# Mutating a minibinder against a head completion/stabilization protein

The surface that this binder covered on the head completion/stabilization protein was mostly helical. Positively charged arginines and lysines lay alongside a leucine, an isoleucine, a tyrosine and a histidine, with a loop nearby.

Target sequence: MLLNAPVTNSEVPNPDPERPNVSITDLLGTVRLDQSKGEPLLTEKILLAMDIINDQVLLLKIETETQIRKYKRAVCYEAAALISEENLDFDTTTNGQSRGENQQEKAQSLRRIVNHTIADLTNRKRNRVKLV

Starting minibinder, 92 residues: SRTLAEMGFEPDEEDVAFILEIAEGDEKYWSLSQYALYARVLALARANDEDFAEQVAEAYREYARKQGMSEENTDFYAELIRNFIEDEIADQ

Folding the sequences together gives this model.
Amino acid sequence: MLLNAPVTNSEVPNPDPERPNVSITDLLGTVRLDQSKGEPLLTEKILLAMDIINDQVLLLKIETETQIRKYKRAVCYEAAALISEENLDFDTTTNGQSRGENQQEKAQSLRRIVNHTIADLTNRKRNRVKLV
Amino acid sequence: SRTLAEMGFEPDEEDVAFILEIAEGDEKYWSLSQYALYARVLALARANDEDFAEQVAEAYREYARKQGMSEENTDFYAELIRNFIEDEIADQ
Repeated sequence: MLLNAPVTNSEVPNPDPERPNVSITDLLGTVRLDQSKGEPLLTEKILLAMDIINDQVLLLKIETETQIRKYKRAVCYEAAALISEENLDFDTTTNGQSRGENQQEKAQSLRRIVNHTIADLTNRKRNRVKLV
Repeated sequence: SRTLAEMGFEPDEEDVAFILEIAEGDEKYWSLSQYALYARVLALARANDEDFAEQVAEAYREYARKQGMSEENTDFYAELIRNFIEDEIADQ
């Protein structure tokens, strides 16, 4: 049971000690993932995602509750994108879409949210829809 | 560029219907980022409307099913849209 584990069962330490940790619970609450994914895979992708996101917010201090929430979500979306890319499998489906193309599209959608979240977090220019 | 509020436009019931119509029928607006942008504009006008995120996600589910999307993918994208809208509302 969880009481005998030498490390917390869901929390992944941030490689940068000044940044928030991100848990497997955070990831599973942010995106719908196949329940068959094991903890080692999820931990690995969260670690990779934290490295990726940390490079994009290198000089930004993550201090407020809103900043922390956005940071964790950016990490979780990036981790999910990495998981989707690892699951690439080129099969033709009934609707003419392959599963590999489907996973690539999911990864792209997740990364668009990552880019949006990072832009919002850093106040960078973002795409906007013009109605007039 | 500027937000709609910064340009003096205030969203109304027609704007909300437009975002739901995009979710139901216009492939140009099927992109998650375009749904999220429209939802952000409307969320700023409707602050703390928990039903709004659910309405948009459900409109997306109906649209995705009409397009033949699998239930797994439909659930994935609809929950992504719902969570994004709720985040934008909470961060206002």

All structures and changes in binding described here came from computation, not measurement. At the start, the binder relied mainly on its fourth helix, which lay against target residues including R69, R73, K106, L110 and I113. Each design was made from the template, meaning the best design up to that point.

Design 1. Q34E + D75E changed a helix 2 glutamine with no stable target contact and a helix 4 aspartate that only grazed the target's R32. Predicted binding improved, and the pair entered the template. The binder shifted, and E75 packed against R32 while E34 stayed free. Glutamate's extra methylene may have supplied the reach, though neither mutation was tested alone.

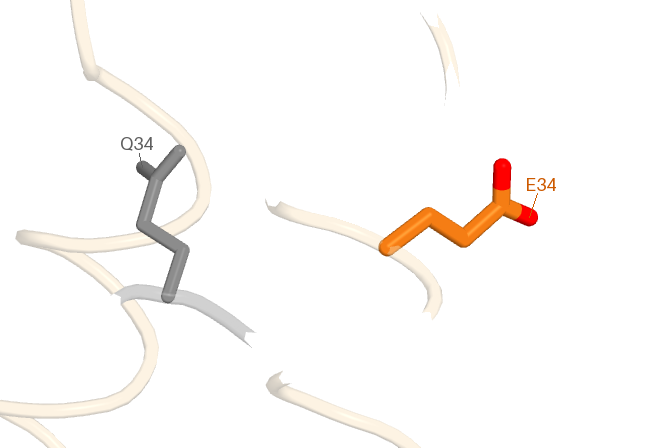
Q34E, with the old side chain in gray overlaid on the new pose and the new one in orange; target residues, blue in other close-ups, are too distant to appear. Each close-up shows one of several predicted models, with close polar atoms joined by dashes; some don't hold up in repeat predictions, and the text doesn't count them.

Design 2. R40K exchanged one positive side chain for another at a helix 2 position that had no lasting target contact in the template. The mutation was predicted to be deleterious and was dropped. K40 also found no partner, but the pose moved: binder E72 lost its salt bridge to target K106 and approached target D34. Trading an attraction for a repulsion probably accounted for the cost.

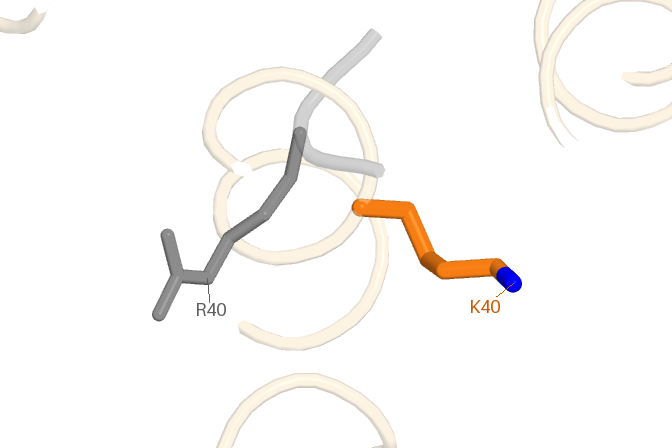
R40K, with the old binder overlaid on the new pose and no target residue in range.

Design 3. K28N removed the charge from a binder loop residue that did not engage the target. Predicted binding was essentially unchanged, so the template stayed. Although the pose shifted, the asparagine made no stable contact either.

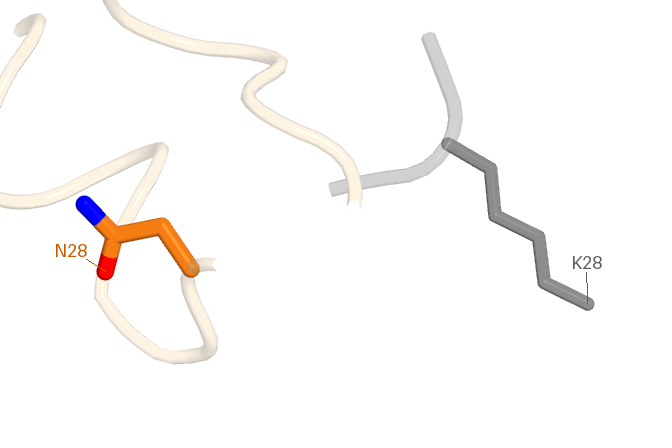
K28N, with the old binder overlaid on the new pose and no target residue nearby.

Design 4. E14D + D91W altered a helix 1 glutamate with no regular partner and an aspartate near the end of helix 4. That aspartate formed salt bridges with the target's R69 and R73, packed against K70 and lay near the like-charged D120. The design came out far behind in the prediction and was discarded. It could not be placed reliably on the target. Losing an acid among basic residues was a plausible cause, but the tryptophan's bulk or E14D could also have contributed.

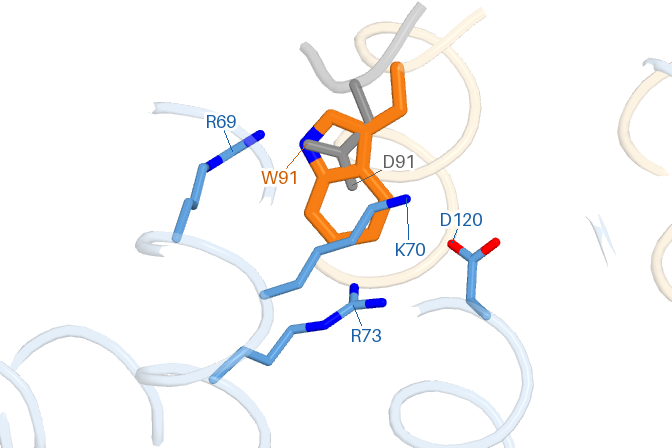
D91W with target residues R69, K70, R73 and D120.

Design 5. E27R + F76D reversed the charge of a loop residue that brushed target R112 and replaced a helix 4 ring resting on target K106 and L110. The pair was expected to hurt badly and was not kept. No dependable pose emerged. Aspartate would be a poor substitute for a ring against leucine, and arginine might repel R112, but the two effects could not be separated.

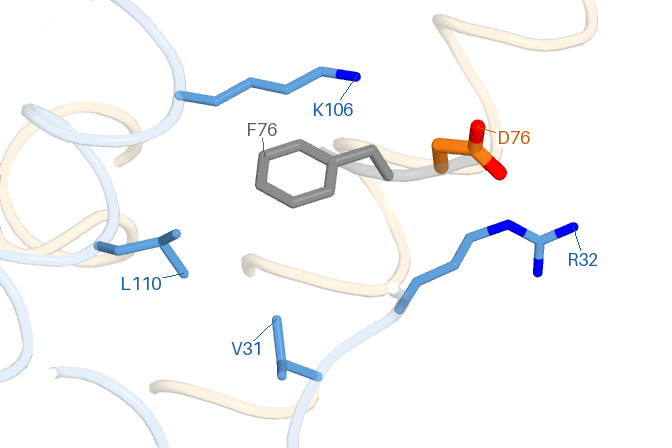
F76D overlaid on the earlier pose, with target residues V31, R32, K106 and L110.

Design 6. E79D shortened a helix 4 acid that both packed against target R32 and formed a salt bridge with it. The change was predicted to be neutral and was left out. In a shifted pose, D79 lost the packing but kept the salt bridge, suggesting that the extra length mattered little here.

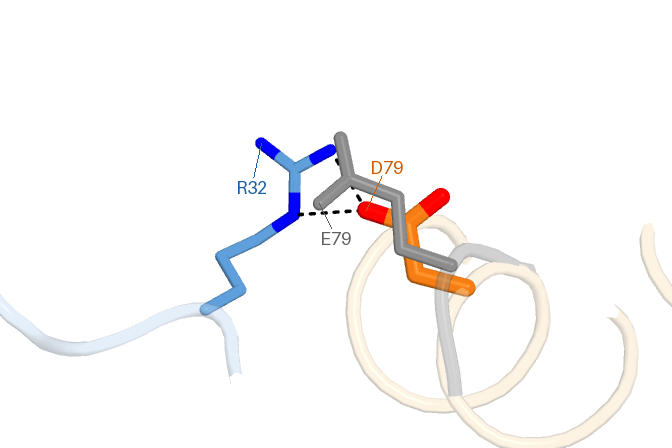
E79D beside target R32.

Design 7. D91A cut the aspartate that bridged target R69 and R73 down to a methyl group. The modelled interaction became far weaker, and the template kept D91. Again there was no reliable pose. With no added bulk and no second mutation, this result pointed to the lost carboxylate, which probably anchored that end of helix 4.

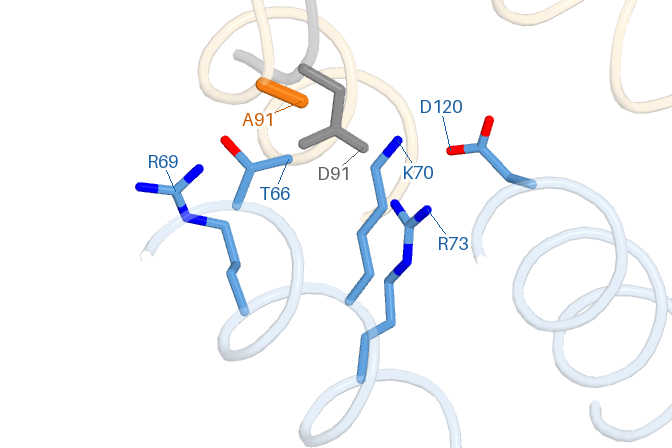
D91A with target residues T66, R69, K70, R73 and D120.

Design 8. D26L put a hydrophobic side chain in place of a binder loop acid that had no persistent target contact. It came out about level in the prediction and was not adopted. The pose moved, but the leucine found nothing on the target to pack against.

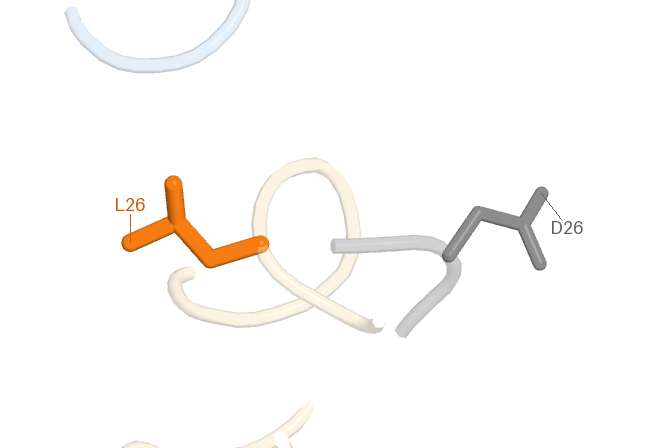
D26L, with the old binder overlaid on the new pose and no target residue close enough to show.

Design 9. L32E placed an acid on helix 2, where the leucine had made no stable contact with the target. It was expected to help and joined the template. E32 had no direct partner either, but the binder resettled so that its E24 hydrogen-bonded to target S109 and packed against S109 and R112. Binder F84 and E88 let go of target H116, while binder D91 moved away from the like-charged target D120. The benefit seemed indirect, perhaps aided by long-range attraction to the basic surface.

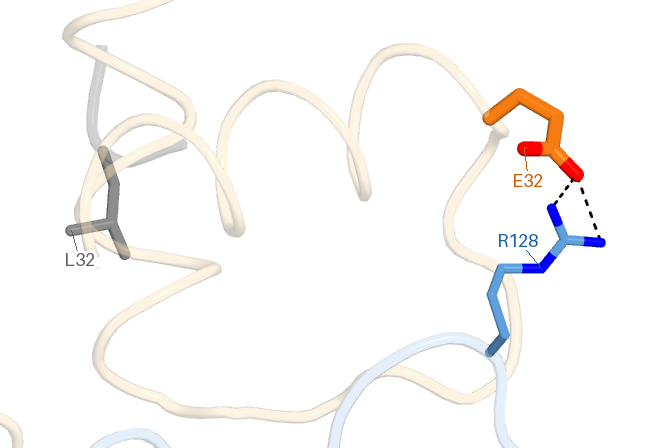
L32E near target R128, with the old binder overlaid on the new pose.

Design 10. D87N neutralized a helix 4 aspartate that lay against target R73 and formed a salt bridge with it. The mutation was predicted to be beneficial and was carried forward. N87 kept the packing without the salt bridge, so the contacts did not explain the gain. Possibly a second acid was unnecessary with binder D91 so close.

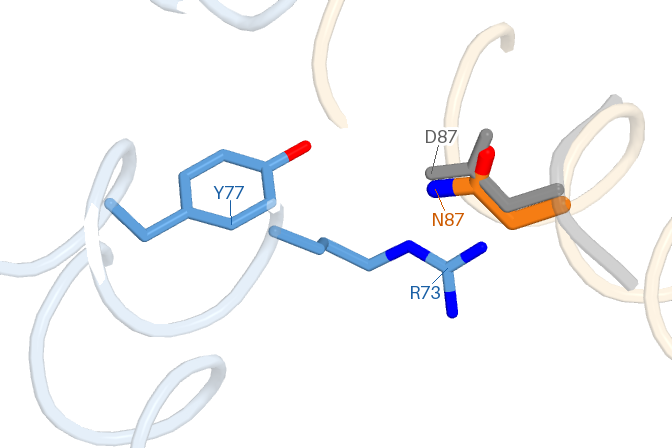
D87N with target residues R73 and Y77.

Design 11. E24F replaced the helix 1 glutamate that packed against target S109 and R112, hydrogen-bonding to the first and pairing with the charge of the second. Predicted binding was sharply reduced, and E24 stayed. The ring lay against target R112 and I113, with a backbone hydrogen bond to R112, while binder Y35 lost its packing against target N127. The new contacts apparently could not repay the lost polar ones in this template.

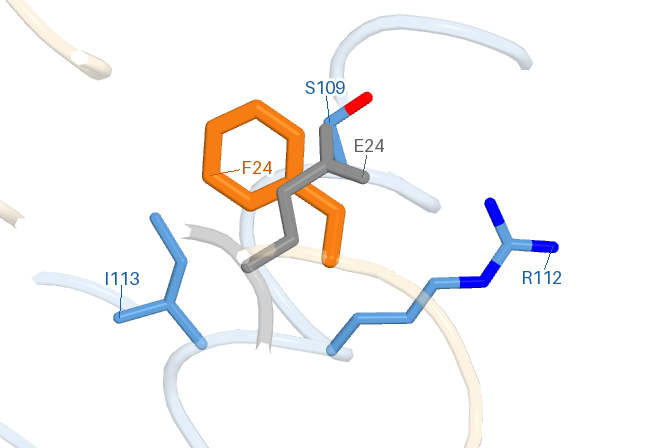
E24F with target residues S109, R112 and I113.

Design 12. Y35R changed a helix 2 tyrosine that rested against target N127 and hydrogen-bonded to the backbone of target R128. The modelled interaction got much stronger, and this became the template. R35 itself held no stable contact. Instead, the binder shifted and presented helix 1 differently: its F18 packed against target R112 and H116, and its E21 made a backbone hydrogen bond to R112. Binder E24 gave up its contacts with S109 and its packing against R112. The gain probably came from this new seating.

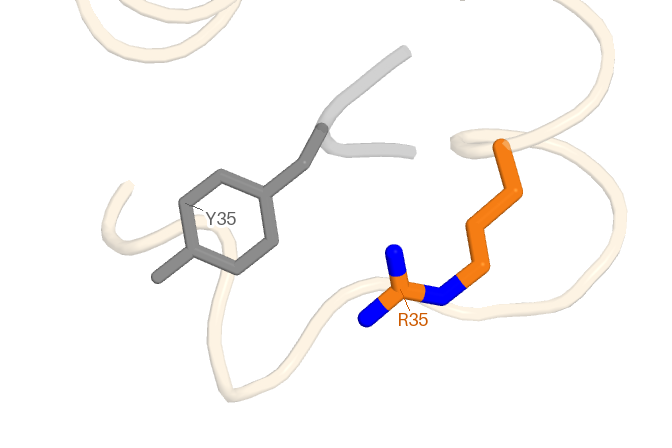
Y35R, with the old binder overlaid on the new pose and no target residue in range.

Design 13. E72S removed a helix 4 acid that sat near another acid, the target's D34. Predicted binding stayed about the same, as did the template. S72 had no lasting contact, and binder D91 picked up packing against target T66. Any repulsion from D34 was presumably mild in this pose.

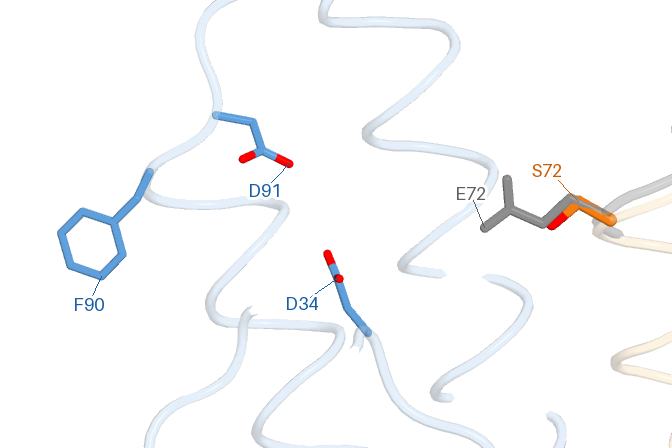
E72S with the target's D34, F90 and D91.

Design 14. E72F put a large aromatic ring at the same position beside target D34. It was predicted to be strongly deleterious and was rejected. F72 packed against the target's R32, L33 and D34, but the pose shifted. Binder F18 and E21 lost the contacts gained in design 12, and E24 returned to target S109 and R112. A local gain seemed to have pulled the binder out of a better overall arrangement.

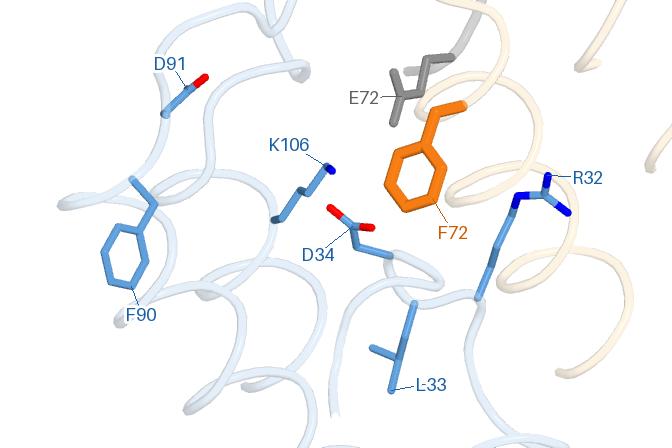
E72F with the target's R32, L33, D34, F90, D91 and K106.

Design 15. I22K introduced a charge at a helix 1 isoleucine that packed against target I113 and made backbone hydrogen bonds with target S109 and R112. The design fell far behind in the prediction and was set aside. K22 did not engage the target, and binder F18 and E21 again lost their contacts as E24 moved back in. Lysine was likely a poor match for a hydrophobic spot beside an arginine.

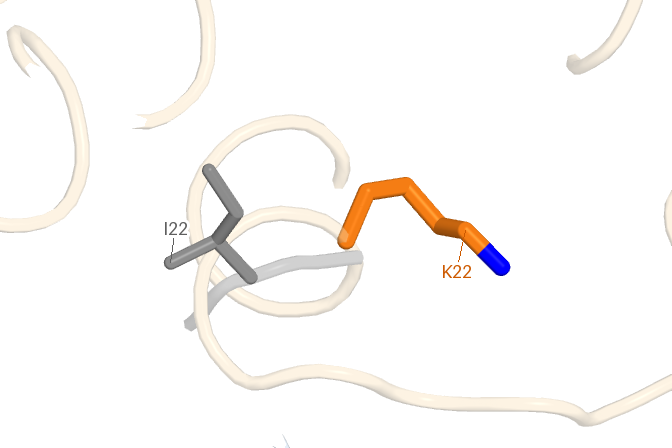
I22K, with the old binder overlaid on the new pose and no target residue nearby.

Design 16. N73P + F84L changed two helix 4 residues: an asparagine hydrogen-bonded to target N102 and K106, and a phenylalanine that in this template lay against target H116. The modelled interaction weakened greatly, and neither was kept. P73 only grazed N102, L84 packed against target I113 instead of H116, and binder F18 and E21 lost their hold as the pose moved. Proline lacks asparagine's hydrogen-bonding side chain and can distort a helix, while leucine offers less surface than a ring. Either could have been responsible.

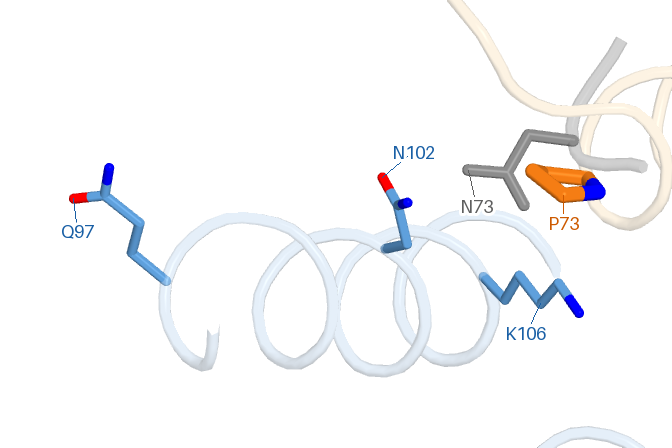
N73P with target residues Q97, N102 and K106.

Design 17. F76Y added a hydroxyl to the ring that sat on target K106 and L110. It was predicted to be neutral, and the template retained F76. The tyrosine held on to K106 but not L110. Binder L80 lost packing against target Y77 and S109, while binder D91 gained it against target T66. The site appeared to accept either aromatic ring.

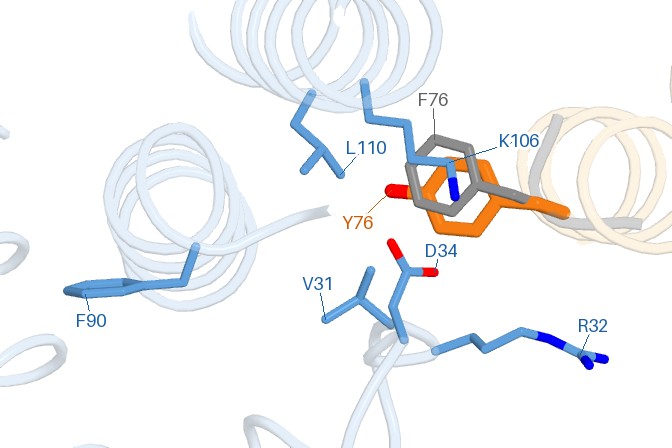
F76Y with target residues V31, R32, D34, F90, K106 and L110.

Design 18. E72D + F76S shortened the acid near target D34 and swapped the ring on target K106 and L110 for a small polar group. The combination was expected to hurt and was dropped. D72 had no stable partner, and S76 merely brushed target R32 and K106. Binder N73 also lost its hydrogen bond to target N102, and binder L80 its packing against target S109. Since E72S had been tolerated, the missing ring was the likelier cause, though F76S was never tested alone.

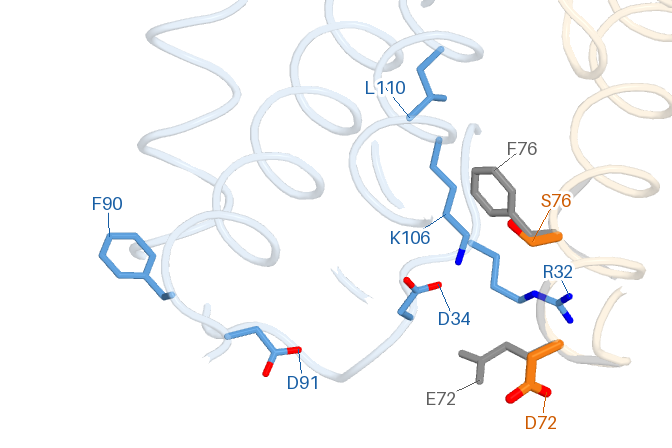
E72D + F76S with the target's R32, D34, F90, D91, K106 and L110.

The best design overall was design 12, carrying L32E + Q34E + Y35R + D75E + D87N. Its predicted binding was much improved over the start, and its interface was modelled with confidence.

Final sequence: SRTLAEMGFEPDEEDVAFILEIAEGDEKYWSESERALYARVLALARANDEDFAEQVAEAYREYARKQGMSEENTEFYAELIRNFIENEIADQ

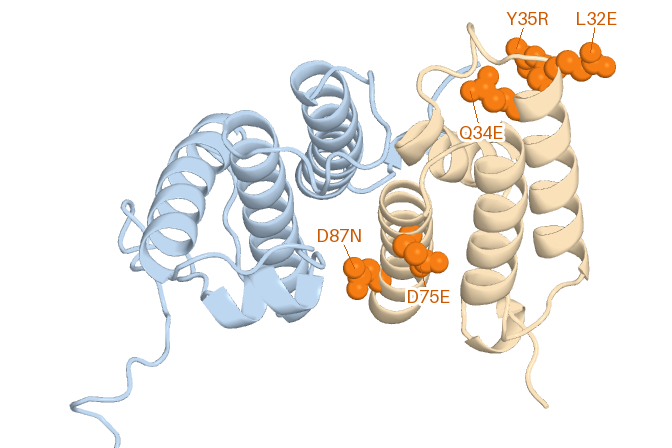
The final complex, with the target in pale blue, the binder in pale orange and the side chains that differ from the start as orange spheres.

The predictions favored a binder that met this target with helices 4 and 1 together. On helix 4, they called for an acid at position 91 facing target R69 and R73, and preferred asparagine to aspartate at 87. An aromatic ring at 76 suited the surface by target K106 and L110. Binder L80 packed against target Y77, S109, L110 and I113, binder F84 met target H116, and binder N73 hydrogen-bonded to target N102 and K106, although none of those three was mutated alone. On helix 1, the favored pose set hydrophobic I22 against target I113 and F18 against target R112 and H116, supported by backbone hydrogen bonds involving E21 and I22.

The predictions argued against removing the binder's acid at 91, putting lysine at 22 or 40, or placing phenylalanine at 72 or, in the pose where it was tried, at 24. Evidence against small polar residues at 76, proline at 73 and leucine at 84 came only from paired mutations. Glutamate at 32 and arginine at 35 were favored without any stable target contact of their own, probably because they influenced how the contacting helices settled onto the target.